A leucine on a strand of rice autophagy-related protein 8D offers its backbone for hydrogen bonding, with largely hydrophobic surfaces on either side. This protein is the target for a 64-residue minibinder made of two helices and a short tail.

Target sequence: MKPRPFKEEFTLEERAKESAAMIASYPDRIPVIVEKFSRSNLPEMEKRKYLVPCNMPVGQFIFILRSRLHLSPGTALFVFVNNTLPQTAQLMGSVYESYKDEGDGFLYLCYSSEKTFG

Starting binder: SRAAREAMYNRLMPLLEYLQSEYRKTKAASNGSPEAEKELKRLADGAKKTIAEIADLLAYHDNQ

Predicted starting complex, target first:
Amino acid sequence: MKPRPFKEEFTLEERAKESAAMIASYPDRIPVIVEKFSRSNLPEMEKRKYLVPCNMPVGQFIFILRSRLHLSPGTALFVFVNNTLPQTAQLMGSVYESYKDEGDGFLYLCYSSEKTFG
Amino acid sequence: SRAAREAMYNRLMPLLEYLQSEYRKTKAASNGSPEAEKELKRLADGAKKTIAEIADLLAYHDNQ
């Protein structure tokens, strides 16, 4: 059974309240939602909400997601923000400021086994 | 405990960086010997365990 997208499961008001509470509790971190591209055959993420340190490189966070998904070293994993592959040397805090949802305050990441999505 | 999770994260991140750095140095200097392969495996296993622990610390859990 496929989980509902976070934006479909919770109202804008609920999401905005939650992201604000997360930031208030952990001001050096950013609230991130990680979801699978619906047509990818990668495993579903058990936990989709994360509090990610601002100074963590994107590449390091991708290593962390590989661990959560139990992926072998040879398995392809592509992580998108707003249909774009961020540079691995970019800091997650910079990605957050550039791509956070202005309405609810979360950064949304999508993962897939393939580079080609709409 | 928030303080305990933060303290653990601050300990684990330098450990991960150390293990990854040592892996790269050992790999670059490797001549394929059994001793080098054993050390590479030890470092990789340590990094894998450390990453898994960090991943659990970054996952958000609702306060109950």

That leucine is the target's Leu51. At the start, binder Leu58 pairs with it backbone to backbone, and binder Tyr60 does the same with target Lys49. All structures and outcomes here are computed predictions, not laboratory measurements. Every mutation is in the binder.

## M13T

Met13, on the binder's first helix, only grazes target Met56 and Gln60. Is M13T likely to hurt the interaction?

Yes, predicted binding weakens, so the starting sequence remains the working design. Thr13 makes no lasting contact with the target. Threonine is shorter than methionine and less suited to a helix, and either property could contribute.

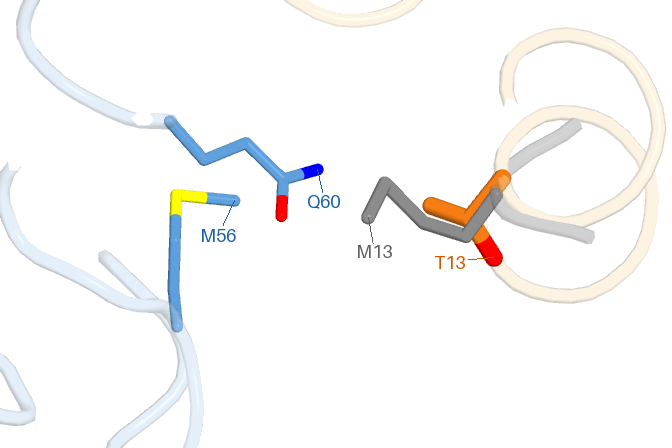
M13T with target Met56 and Gln60, showing the old side chain in gray, the new one in orange and target residues in blue. In every panel, a dashed line is a polar contact in that particular model; the discussion ignores those that don't recur across predictions.

## E6Q

Glu6, on the first helix, forms a salt bridge with target Arg29. Would one expect the E6Q design to bind less well?

No, comparable binding is expected, and the working design keeps Glu6. Gln6 hydrogen-bonds to the same arginine, suggesting that a neutral polar partner can stand in for the charge.

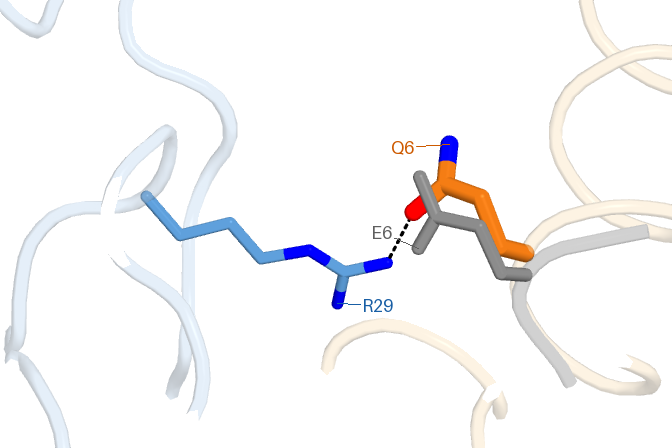
E6Q beside target Arg29.

## Y9L

Tyr9, on the first helix, rests against target Pro53 and Met56. What does Y9L do to affinity?

It raises predicted affinity slightly and joins the working design. Leu9 only brushes target Arg29 and Pro53, but binder Ile51 now meets target Phe63 and Ile64, and the backbone of binder Leu57 hydrogen-bonds to Arg29. Removing the ring may let the second helix settle against the target.

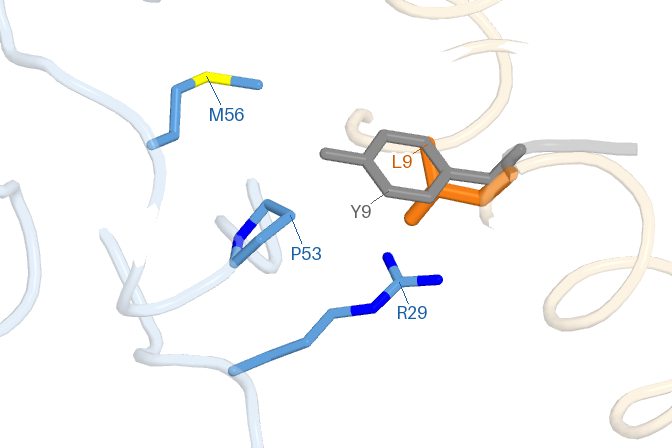
Y9L with target Arg29, Pro53 and Met56.

## I51V

Ile51, on the second helix, lies against target Phe63 and Ile64. Is trimming it with I51V likely to weaken binding?

No, the predicted interaction stays about the same, and Ile51 is retained. Val51 touches Ile64 but loses Phe63. Both side chains are hydrophobic and branch next to the backbone, so they may seat the helix similarly.

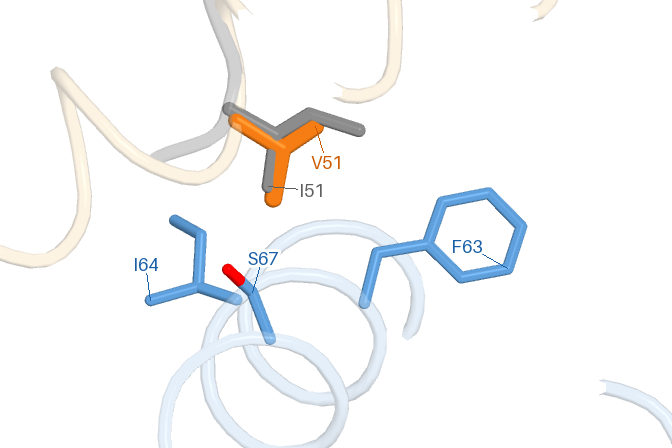
I51V with target Phe63, Ile64 and Ser67.

## L57K/Y60V

Leu57, late in the second helix, hydrogen-bonds to target Arg29 through its backbone. In the tail, Tyr60 hydrogen-bonds to target Glu18 and nestles among Met22, Lys49, Tyr50 and Leu51. Would one anticipate weaker binding from L57K/Y60V?

Yes, weaker binding is predicted, and neither mutation is kept. Both positions preserve their backbone hydrogen bonds, but Val60 no longer reaches Glu18 or Met22. Losing the aromatic ring is a plausible cause, though the new lysine may also contribute.

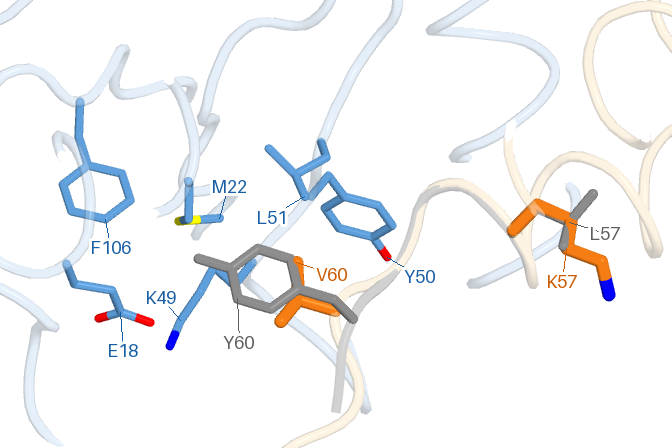
L57K/Y60V with target Glu18, Met22, Lys49, Tyr50 and Leu51.

## R2F/L58Y

Arg2, at the start of the first helix, leans on target Tyr26. Leu58 ends the second helix, its side chain surrounded by target Pro53, Met56, Phe61 and Ile64. How does R2F/L58Y affect affinity?

It lowers predicted affinity sharply, and the pair is discarded. The binder can no longer be placed reliably, so its new contacts are unknown. Tyrosine may be too bulky and polar for the leucine's pocket, but its effect cannot be separated from that of R2F.

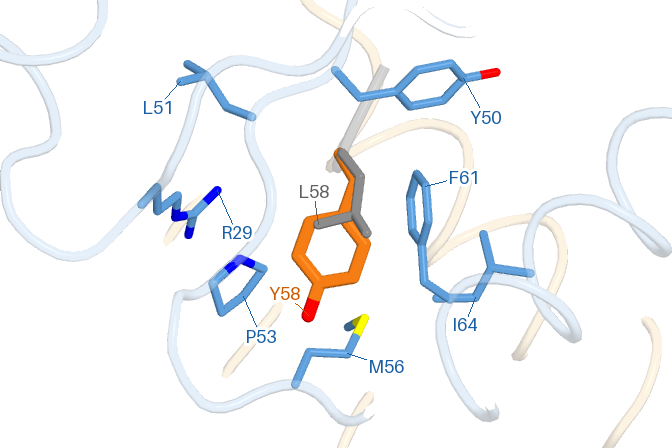
L58Y with nearby target residues, including Leu51, Pro53, Met56, Phe61 and Ile64.

## E17T/D62P

In the working design, neither Glu17 on the first helix nor Asp62 in the tail holds a steady contact with the target. Is E17T/D62P likely to do harm?

No, it is predicted to help slightly, and both mutations are carried forward. Thr17 just reaches target Gln60, while Pro62 finds no regular partner. These contacts do not explain the gain, and neither mutation can be credited alone.

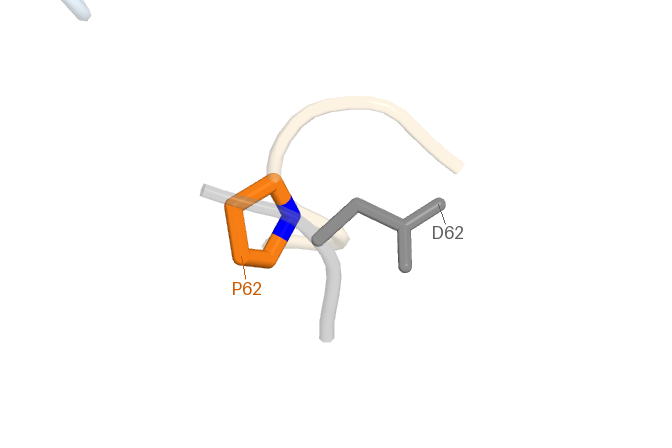
D62P, with no target residue close enough to draw.

## R2V/I54W

Binder Arg2 sits against target Tyr26, and Ile54 on the second helix meets target Ile64. Should R2V/I54W bind less well than the working design?

Yes, far weaker binding is expected, and both mutations are dropped. No dependable arrangement of the complex emerges. Tryptophan could wedge the helix away from the target, although this design, like R2F/L58Y, also puts a hydrophobic residue in place of Arg2.

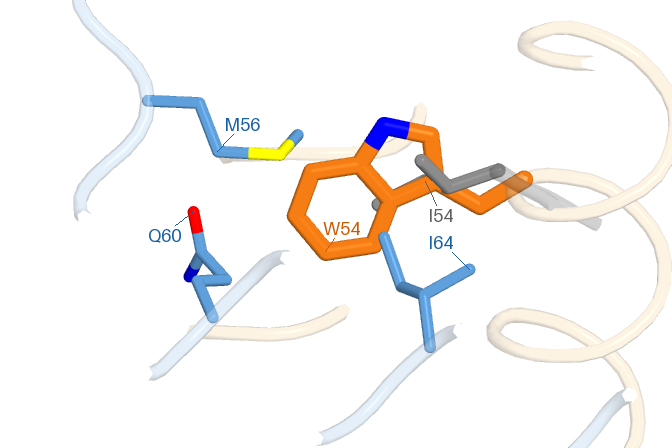
I54W with target Met56, Gln60 and Ile64.

## I51A

Binder Ile51 still touches target Phe63 and Ile64. What happens to affinity with I51A?

Predicted affinity rises greatly, and Ala51 enters the working design. Alanine keeps both neighbors, while binder Leu16 and Ala47 now reach Phe63, and Leu16 also meets target Gln60. A few contacts disappear, including that between binder Leu58 and target Ile64.

Alanine suits a helix and lacks the branch that valine retains. It probably lets both helices draw closer to this part of the target, so a smaller side chain can bring its neighbors into play.

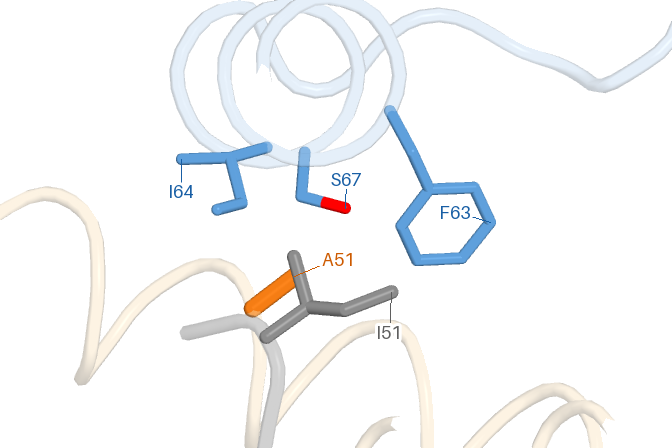
I51A with target Phe63, Ile64 and Ser67.

## A47M/Y60W

Ala47, on the second helix, touches target Phe63, while binder Tyr60 lies among target Glu18, Met22, Lys49 and Leu51. Is enlarging both with A47M/Y60W likely to hurt?

No, modelled binding is about the same, and the pair is not adopted. Met47 still meets Phe63. Trp60 keeps the backbone pairing and much of the packing, and hydrogen-bonds to Glu18. This pocket appears to accept either aromatic ring, though the two mutations could offset each other.

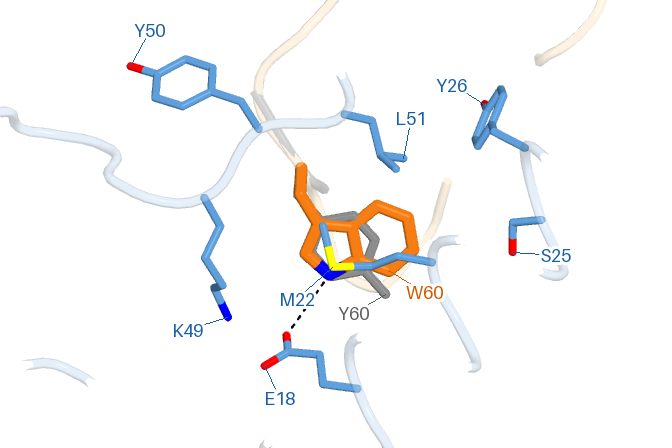
Y60W with nearby target residues, including Glu18, Met22, Lys49 and Leu51.

## T17L

Thr17, on the first helix, makes glancing contact with target Gln60. Would one expect T17L to bind more weakly?

No, similar binding is predicted, and Thr17 stays. Leu17 also only skims Gln60, so a larger hydrophobic side chain seems to have little to bury itself against here.

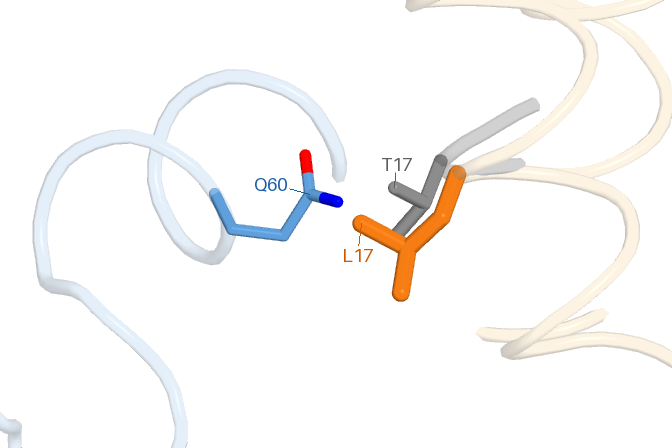
T17L beside target Gln60.

## R2K

Binder Arg2 rests on the ring of target Tyr26. What does R2K do to affinity?

Predicted affinity holds steady, and the working design keeps arginine. Lys2 maintains the Tyr26 contact and hydrogen-bonds to the backbone of target Ser25. Either long, positively charged side chain appears to serve.

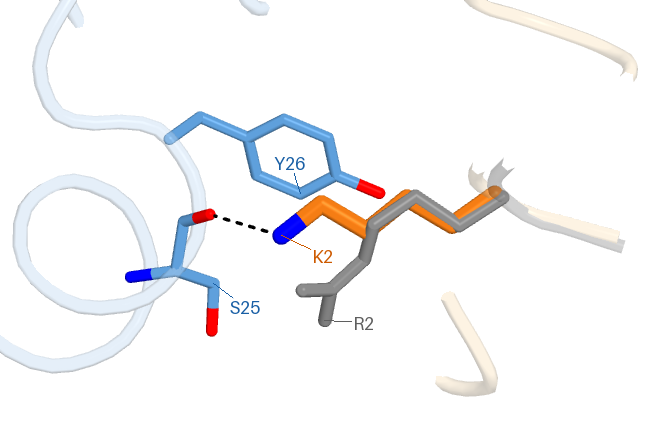
R2K with target Ser25 and Tyr26.

## K27E

Lys27, far along the first helix, has no regular partner on the target. Is reversing its charge with K27E likely to damage the interaction?

No, computed binding hardly changes, and Lys27 remains. Glu27 also stays clear of the target, which probably explains why its charge matters so little.

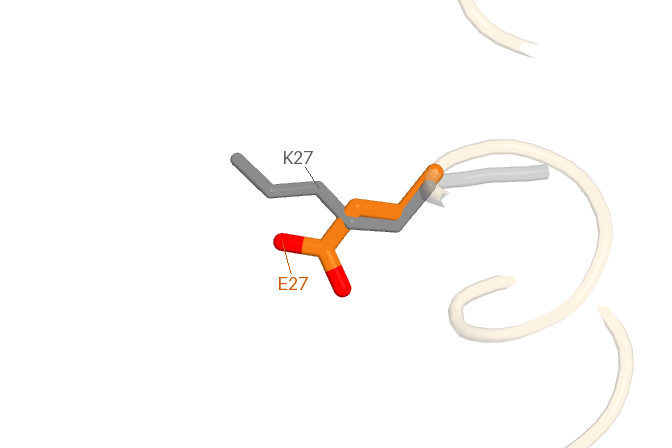
K27E, with no target residue near enough to show.

## A51G

Binder Ala51 presents its methyl group to target Phe63 and Ile64. Would one anticipate weaker binding when A51G removes it?

No, slightly better binding is predicted, and Gly51 is kept. Glycine only lightly touches target Ile64 and Ser67, while binder Ala52 now rests on Ser67. A closer approach may outweigh glycine's usual cost to helix stability.

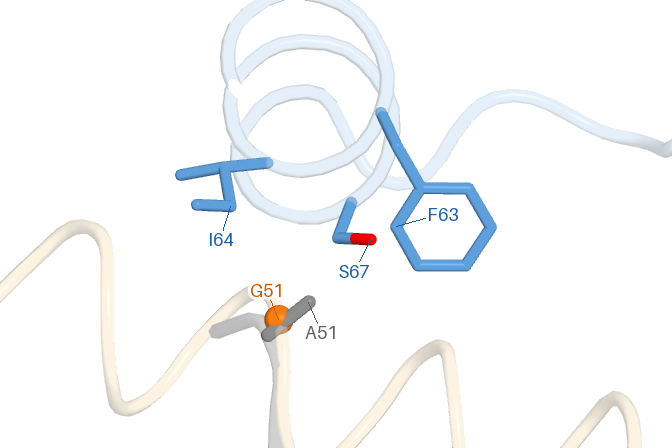
A51G with target Phe63, Ile64 and Ser67.

## What the target asks of a binder

The best design overall carries Y9L/E17T/I51G/D62P. Its interface is modelled with confidence, and its predicted binding is far better than that of the start.

Final binder: SRAAREAMLNRLMPLLTYLQSEYRKTKAASNGSPEAEKELKRLADGAKKTGAEIADLLAYHPNQ

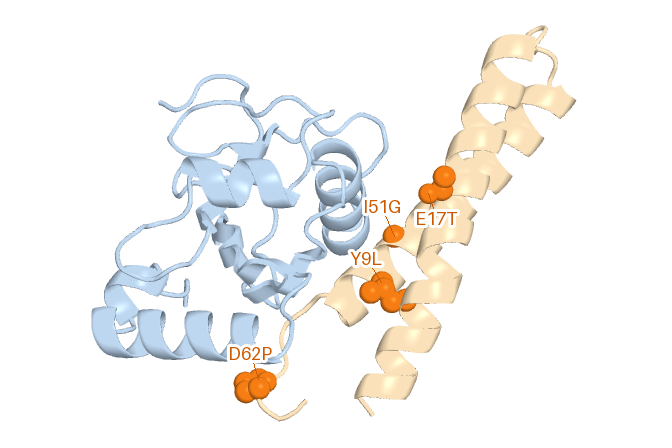
The final complex, with the target in pale blue, the binder in pale orange and side chains that differ from the start as orange spheres.

The predictions favor a binder that pairs its backbone with target Lys49 and Leu51 and fills the pockets on either side. That means leucine at binder position 58, facing target Pro53, Met56 and Phe61, and an aromatic ring at 60, reaching target Glu18 and Met22. Nearby, binder Ile54 covers target Ile64, and binder Asp56 forms a salt bridge with target Arg68.

The clearest preference is for alanine or glycine at position 51, where a small residue appears to let binder Leu16 and Ala47 close around target Phe63. On the first helix, leucine is slightly favored over tyrosine at 9, methionine is favored over threonine at 13, and arginine or lysine suits position 2.

The predictions argue against branched side chains at 51. Less firmly, because these mutations appear only in pairs, they also discourage large aromatics at 54 or 58, a small residue at 60 and a hydrophobic one at 2.